Target, the biopolymer transporter ExbD from Candidatus Rokubacteria bacterium (possibly one domain of it): MEERLVLTVTRERRLYLNDREVGLGTLETALRRMLGGRADKTLYLKADAGLTYGDVIDTMDRVRRAGVERLGMVTAPESLRGR
Starting binder, a nanobody of 121 residues: QVQLVESGGGLVQAGGSLRLSCAASGFGFGELLAHWYRQAPGKEREWVAAIFLSKDETHYADSVKGRFTISRDNAKNTVYLQMNSLKPEDTAVYYCNVYELEGGRIIGQYWGQGTQVTVSA

Predicted structure:
């Protein structure tokens, strides 16, 4: 089973791809590399509940441009979670 | 086939108002989350406003709070952006965007072709 691909966004707006910190400017490149070896193009997003909607949506845009096909919200501001 | 068509852009003087429309068609089942984005020349596209089409919830970028209002008419499958107190820095191509949700997951994202808004001093 492939390891889940998890992007974490902290309250301080720092980004972690699995356990490794990445810069906002390098996020897309890092994601393309990790996705290139996978059949499942799903990413799971852990976004701090204190982040604004805009913070999260900007990150989601970058993630989608890198080729993520499905995005599961593990933690996120209430507006972006399922019921 | 999913389509998003924006309209309502144009040239307006600073302090003026415009109302943008985004007509949506071809969506299947699921919850829809609509957005307006904008992109000024030489800048990255930036998020402006969001509305959940199934509940009474909206969000705005700080730069437009109090001036812009996003709204919807579900009978017409249309999302609106009312832009008041326009400033030259609001000049951009405005894009409609929709995320399609299923079971709390984003399963699709769709963009329109954009509509130009120009605000003169």
């Amino acid at each position: 089973m492939e390891e889940r691909l998890v992007l974490t966004v902290t309250r301080e707006r720092r980004l972690y791809l699995n356990d490794r910190e990445v810069g906002l400017g390098t996020l897309e490149t890092a994601l393309r590399r990790m996705l290139g070896g996978r059949a499942d193009k799903t990413l799971y997003l852990k976004a701090d509940a204190g982040l604004t909607y805009g913070d999260v949506i900007d990150t989601m845009d970058r993630v989608r441009r890198a080729g993520v096909e499905r995005l599961g919200m593990v933690t996120a501001p209430e507006s972006l979670r399922g019921r | 086939q999913v389509q998003l068509v924006e309209s309502g852009g144009g040239l307006v003087q600073a302090g003026g108002s415009l109302r943008l429309s985004c007509a949506a068609s071809g969506f299947g089942f699921g919850e829809l989350l609509a957005h307006w984005y904008r992109q000024a020349p030489g800048k990255e596209r930036e998020w402006v406003a969001a509305i959940f089409l199934s509940k009474d919830e909206t969000h705005y970028a700080d730069s437009v709070k109090g001036r812009f209002t996003i709204s919807r008419d579900n009978a017409k499958n249309t999302v609106y952006l009312q832009m008041n107190s326009l400033k030259p820095e609001d000049t951009a191509v405005y894009y409609c965007n929709v995320y399609e949700l299923e079971g709390g997951r984003i399963i699709g994202q769709y963009w329109g072709q954009g509509t130009q808004v120009t605000v003169s001093a």

ExbD belongs to the ExbB-ExbD-TonB system, which passes energy from the inner membrane to transporters in the outer membrane. Every structure and every outcome here comes from calculation, not from a laboratory measurement, so whether any of these designs binds is unknown. Binder residues are numbered straight along the chain, not by an antibody scheme.

What does the target offer? Its helices present Y53, G54, I57, M60, D61, R62 and R64, with E78, S79 and L80 further along the chain. Its strands add T42, Y44, R70, L71, G72 and M73, and its loops add E69, R81, G82 and R83. The surface is therefore mixed: a greasy, aromatic patch around Y53, I57 and M60, several arginines, and some exposed backbone.

How does the starting nanobody meet it? In the model, binder H35 hydrogen-bonds to Y53 and packs against Y53 and I57. W47, A50, F52 and H59 also lean on Y53, while Y99 covers I57 and M60. Framework Y37 packs on D61, and E44 forms a salt bridge with R62. I106 rests on M60 and L71 and pairs backbone to backbone with L71. This design is the first incumbent, and each candidate is judged against the incumbent of its moment.

Q: The first candidate makes three changes, F52->Y in CDR2 with I106->V and G108->L in CDR3. F52 packs on Y53 and S79, I106 holds M60 and L71, and G108 only grazes R64. What happens when all three move together?

A: The candidate is predicted to be deleterious, and the incumbent stays. The model no longer places the binder reliably, so there are no new contacts to read. Valine is smaller than isoleucine and may cover M60 and L71 less well, but the three changes cannot be separated.

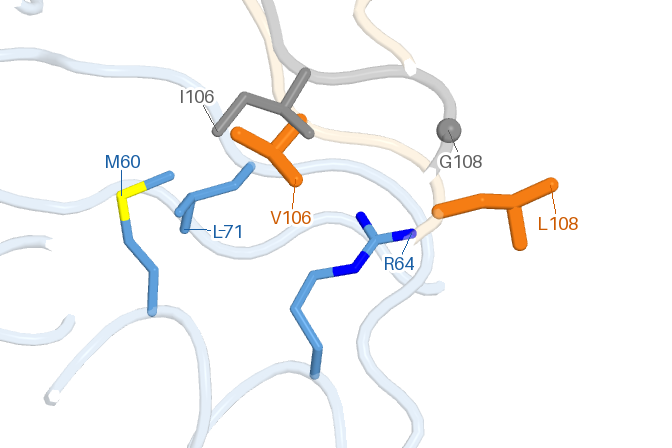
Close-up of I106->V and G108->L near target residues M60, R64 and L71, with the old side chains gray, the new ones orange and the target's residues blue. Each close-up shows one of several predicted models, with close polar atoms joined by dashes; some don't hold up in repeat predictions, and the text doesn't count them.

Q: Next come H35->Q in CDR1 and G104->A in CDR3. H35 bonds to Y53 and packs on Y53 and I57; G104 lies at the margin of M73 and G82. Can glutamine stand in for histidine?

A: The pair is predicted to be neutral, so the incumbent stays. Q35 keeps the hydrogen bond to Y53 but loses I57. A104 packs on M73 and pairs with it through the backbone, and F52 gains L80, yet Y99 loses I57 and M60 and I106 loses M60. The gains and losses plausibly cancel.

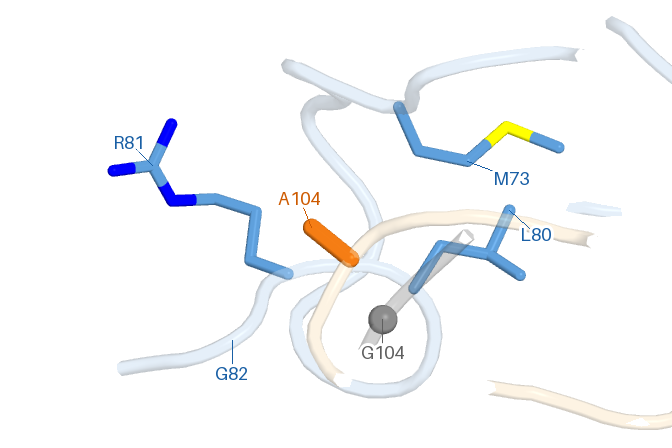
Close-up of G104->A near target residues M73, L80, R81 and G82.

Q: A single change now: I107->T in CDR3. I107 has only slight contact with E69. Does a smaller, more polar residue matter here?

A: Computed binding is essentially unchanged, and the incumbent stays. T107 meets E69 as lightly as I107 does. A side chain with so little contact probably has little to lose.

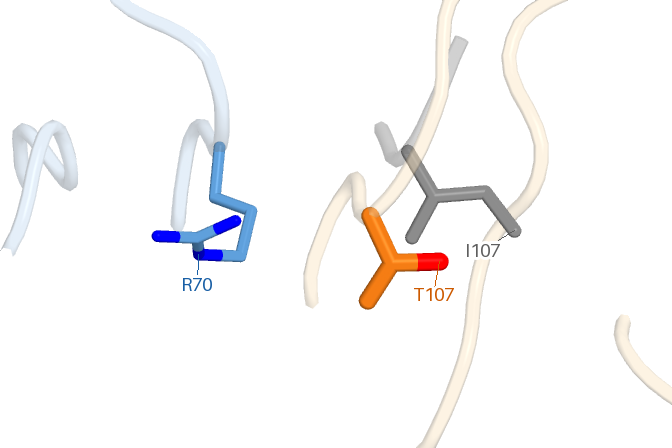
Close-up of I107->T near target residue R70.

Q: This candidate pairs F52->V in CDR2 with Y99->H in CDR3. F52 packs on Y53 and S79, and Y99 on I57 and M60. What follows when both are replaced?

A: Computed binding goes down, and the incumbent stays. No trustworthy placement emerges, so the new contacts are unknown. Histidine is smaller and more polar than tyrosine, which may suit greasy I57 and M60 poorly, though F52->V could be equally to blame.

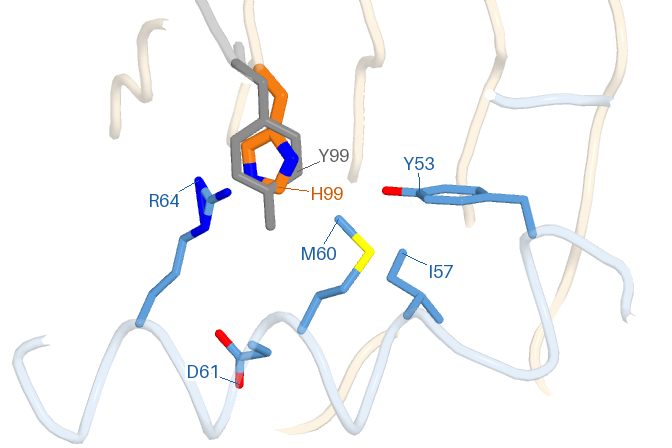
Close-up of Y99->H near target residues Y53, I57, M60, D61 and R64.

Q: Position 99 changes again, as Y99->E, together with I107->G. Y99 still covers I57 and M60, and I107 still brushes E69. How does an acid fare in place of the tyrosine?

A: The candidate is predicted to be deleterious, and the incumbent stays. Once more the model offers no dependable pose. A negative charge beside two hydrophobic residues is a likely cost, but glycine at 107 arrives at the same time and its share is unknown.

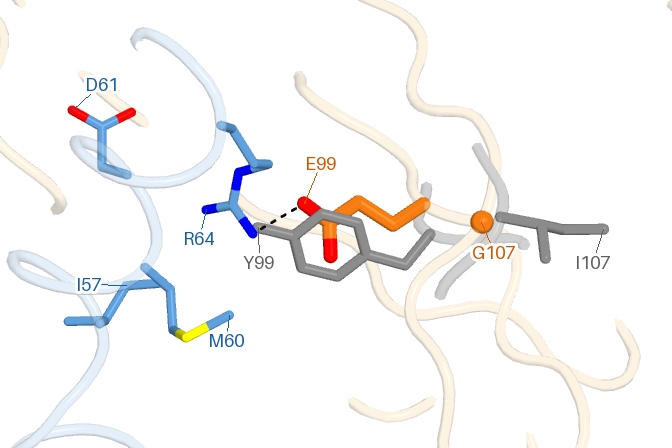
Close-up of Y99->E and I107->G near target residues I57, M60, D61 and R64.

Q: Here H35->K joins G104->Y. H35 bonds to Y53 and packs on Y53 and I57, while G104 sits lightly beside M73 and G82. Does the site accept a lysine at 35 and a large aromatic at 104?

A: Computed binding falls, and the incumbent stays. The binder's position is too uncertain to list contacts. Lysine may put a charge where histidine packs on greasy I57, but the two changes are not tested apart.

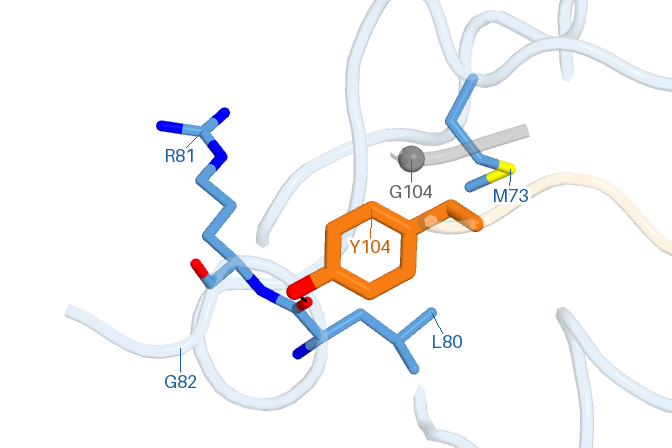
Close-up of G104->Y near target residues M73, L80, R81 and G82.

Q: Now one change near the end of CDR3, Q109->K. Q109 packs on the target's R64. What does a positive charge do there?

A: It is predicted to be deleterious, and the incumbent stays. The new contacts cannot be read with confidence. The likely reason is charge: lysine and R64 are both positive and should repel, whereas glutamine is neutral. Since this change stands alone, the result belongs to it.

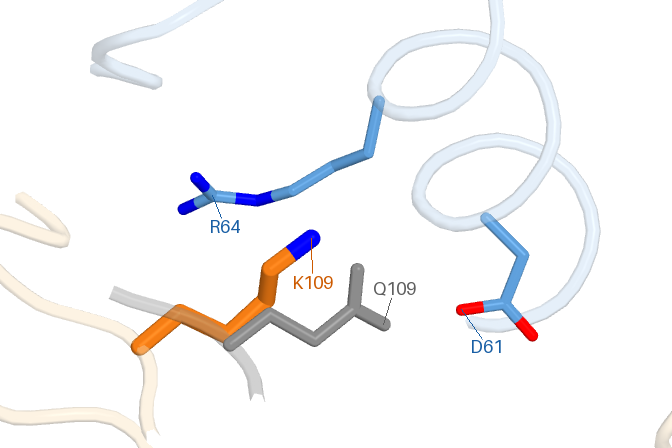
Close-up of Q109->K near target residues D61 and R64.

Q: G104->K is tried on its own. The glycine has only marginal contact with M73 and G82. Can a long, charged side chain find something useful?

A: The change is predicted to be neutral, and the incumbent stays. K104 pairs backbone to backbone with M73, as A104 does, but its side chain gains no steady contact. A charged group probably has little to gain from greasy M73.

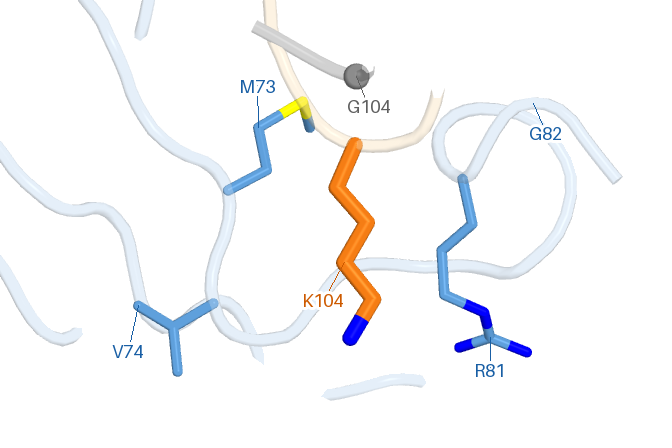
Close-up of G104->K near target residues M73, V74, R81 and G82.

Q: Two CDR2 positions change next, K55->L and E57->T. K55 has no lasting contact with the target, while E57 packs on S79. Is this edge of the binder free to vary?

A: Computed binding goes down, and the incumbent stays. The modelled pose is not reliable, and the starting contacts do not explain the loss or show which change causes it.

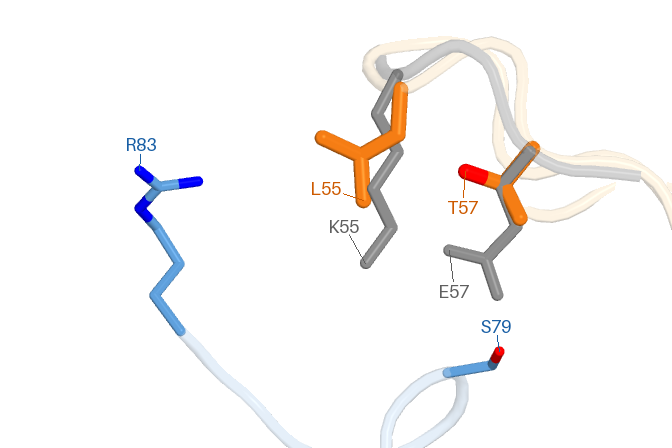
Close-up of K55->L and E57->T, with the variant laid onto the earlier design's pose, near target residues S79 and R83.

Q: L33->F is a lone change in CDR1. L33 touches Y53 and L80 only lightly. Does a larger, aromatic side chain improve on it?

A: It is predicted to be deleterious, so the incumbent stays. No clear pose shows where F33 goes. The added bulk may not fit, which would be an effect of size rather than polarity, since both residues are hydrophobic.

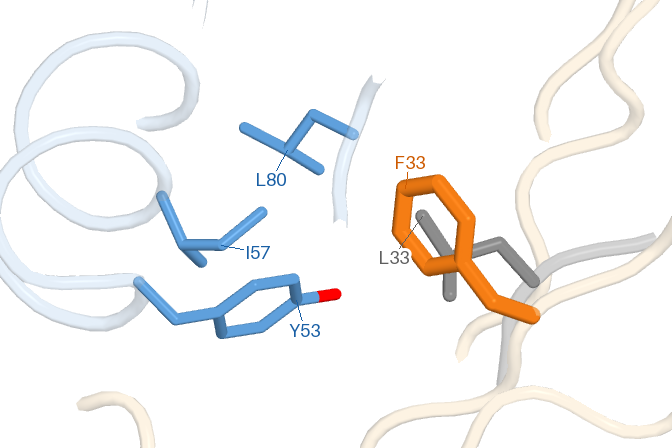
Close-up of L33->F near target residues Y53, I57 and L80.

Q: Three changes arrive together: H35->F, H59->M and R105->L. H35 bonds to Y53 and packs on Y53 and I57, H59 packs on Y53, and R105 skims Y44, L71 and G72. What does a greasier binder gain?

A: Nothing, by this calculation: binding goes down and the incumbent stays. The pose is again unreliable. Phenylalanine's side chain cannot replace H35's hydrogen bond to Y53, a plausible loss, but the three effects stay tangled.

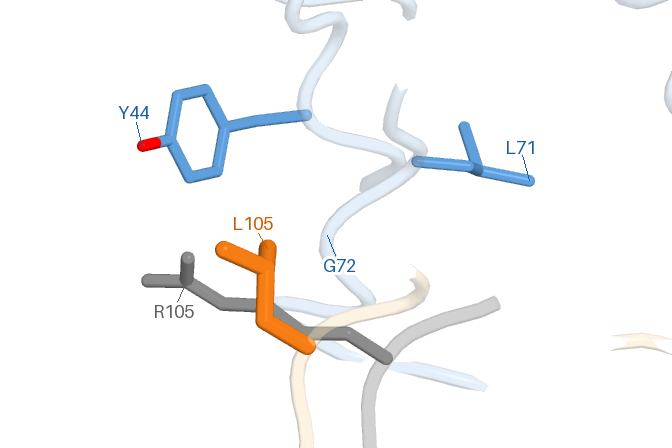
Close-up of R105->L near target residues Y44, L71 and G72.

Q: Another triple: L32->S and L33->I in CDR1, with E57->K in CDR2. L32 has no steady contact, L33 lightly meets Y53 and L80, and E57 packs on S79. What does the set do?

A: It is predicted to be strongly beneficial, and it becomes the new incumbent. K57 still packs on S79 and now hydrogen-bonds to the backbone of E78 and R81. S32 touches nothing steadily, and I33 only grazes Y53. F52 trades S79 for L80, R81 and G82, while H35 loses I57 and I106 loses M60. Lysine's long, polar reach is the likeliest gain, but no test isolates it from the CDR1 changes.

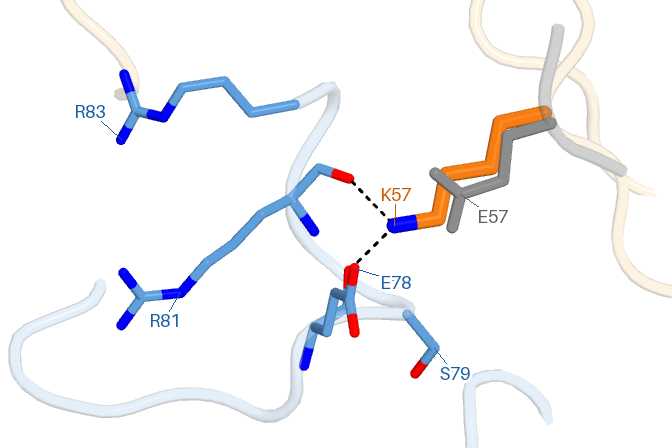
Close-up of E57->K near target residues E78, S79, R81 and R83.

Q: From this incumbent, H59->L is tried alone. H59 packs on Y53 and S79 and hydrogen-bonds to the backbone of S79. Is packing enough without the polar group?

A: Computed binding drops sharply, and the incumbent stays. L59 still packs on Y53 and S79, but its side chain cannot form the hydrogen bond, which is probably a large part of the cost. Other contacts go too: Y37 loses D61, and K57 loses the backbone of R81. F52 regains S79.

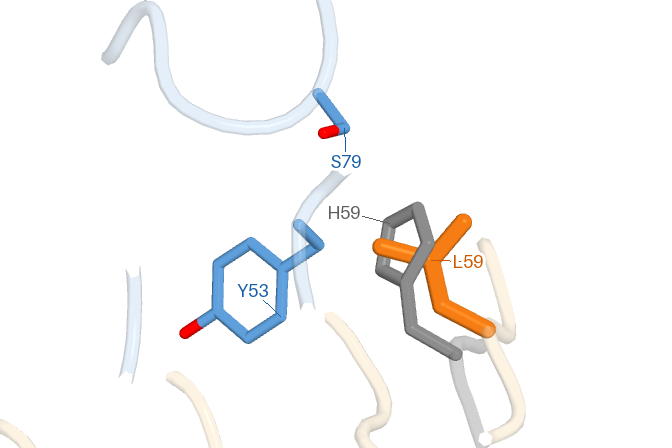
Close-up of H59->L near target residues Y53 and S79.

Q: R105->F is the next single change. R105 packs on R70 and L71, with its positive charge close to that of R70. What if an aromatic ring replaces the charge?

A: The change is predicted to be beneficial, and the candidate takes over as incumbent. F105 packs on Y44, R70, L71 and G72. Removing the repulsion between like charges, while adding a broad hydrophobic surface, probably accounts for the gain.

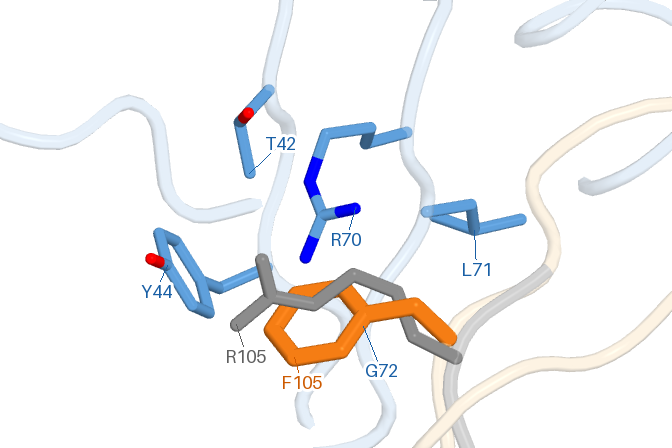
Close-up of R105->F near target residues T42, Y44, R70, L71 and G72.

Q: Now H35->L, Y99->Q and G108->A come together. H35 bonds to Y53 and packs on it, Y99 packs on I57 and M60 and bonds to D61, and G108 lies just within reach of R64. Which contacts survive?

A: Few do. The candidate is predicted to be deleterious, and the incumbent stays. L35 packs on Y53 without the hydrogen bond, while Q99 and A108 hold nothing steadily. F52 loses R81 and G82, and K55 loses G82. Glutamine lacks tyrosine's aromatic surface, a likely part of the loss, though the changes share the blame.

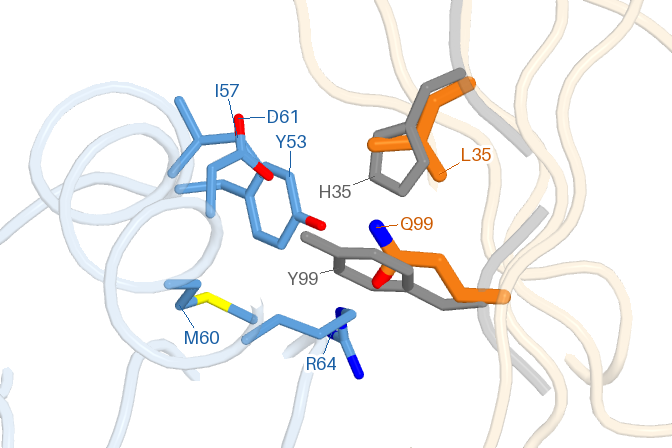
Close-up of Y99->Q and H35->L near target residues Y53, I57, M60, D61 and R64.

Q: This candidate combines Y99->W with G104->I. Y99 covers I57 and M60 and bonds to D61; G104 lightly meets L71, G72 and M73. What do two larger hydrophobic residues bring?

A: Computed binding goes up, and the candidate becomes the incumbent. W99 keeps I57 and M60 but gives up the bond to D61. I104 packs on M73 and pairs with its backbone, and I106 gains a backbone hydrogen bond to R64. More hydrophobic surface against greasy neighbors is the probable reason, though the two changes are not separated.

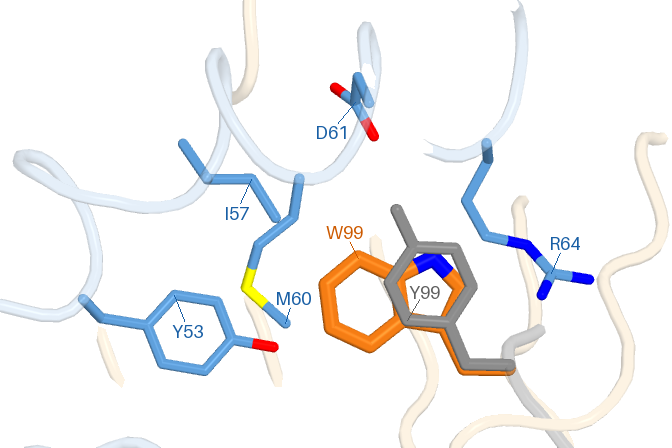
Close-up of Y99->W near target residues Y53, I57, M60, D61 and R64.

That candidate is the best design overall, and it is predicted to be far better than the start. It carries L32->S, L33->I, E57->K, Y99->W, G104->I and R105->F: QVQLVESGGGLVQAGGSLRLSCAASGFGFGESIAHWYRQAPGKEREWVAAIFLSKDKTHYADSVKGRFTISRDNAKNTVYLQMNSLKPEDTAVYYCNVWELEGIFIIGQYWGQGTQVTVSA

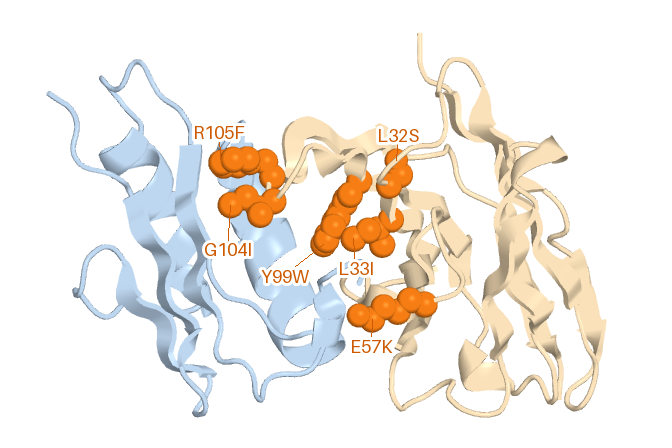
The whole final complex, with the target pale blue, the binder pale orange, and the side chains that differ from the start shown as orange spheres.

So what does this target want from a binder? The predictions favor an aromatic residue at 99 against I57 and M60. Tyrosine and tryptophan both appear in incumbents, while histidine, glutamate and glutamine all appear in losing candidates, though always with other changes.

Around Y53, they favor side chains that pack and also hydrogen-bond. H59 is the clearest case, because leucine alone is costly there. At 35, histidine serves well and glutamine is tolerated alongside G104->A; lysine, phenylalanine and leucine occur only in losing combinations.

At 57, a long, polar lysine that reaches the backbone of E78 and R81 looks promising, though its benefit is never isolated. At 105, a large aromatic beside Y44, R70 and G72 is favored over arginine, on the evidence of a single change. At 104, isoleucine against M73 belongs to a winning pair, whereas lysine alone is neutral, so the backbone pairing with M73 does not seem to be enough by itself.

What should a designer avoid? Above all, adding positive charge beside the target's arginines, as Q109->K does at R64, and adding bulk at 33, where phenylalanine loses. F52 and I106 are best left alone for now, since they hold much of the final interface and no replacement tried there, always in company, does better. Position 107 accepts threonine and seems to matter little.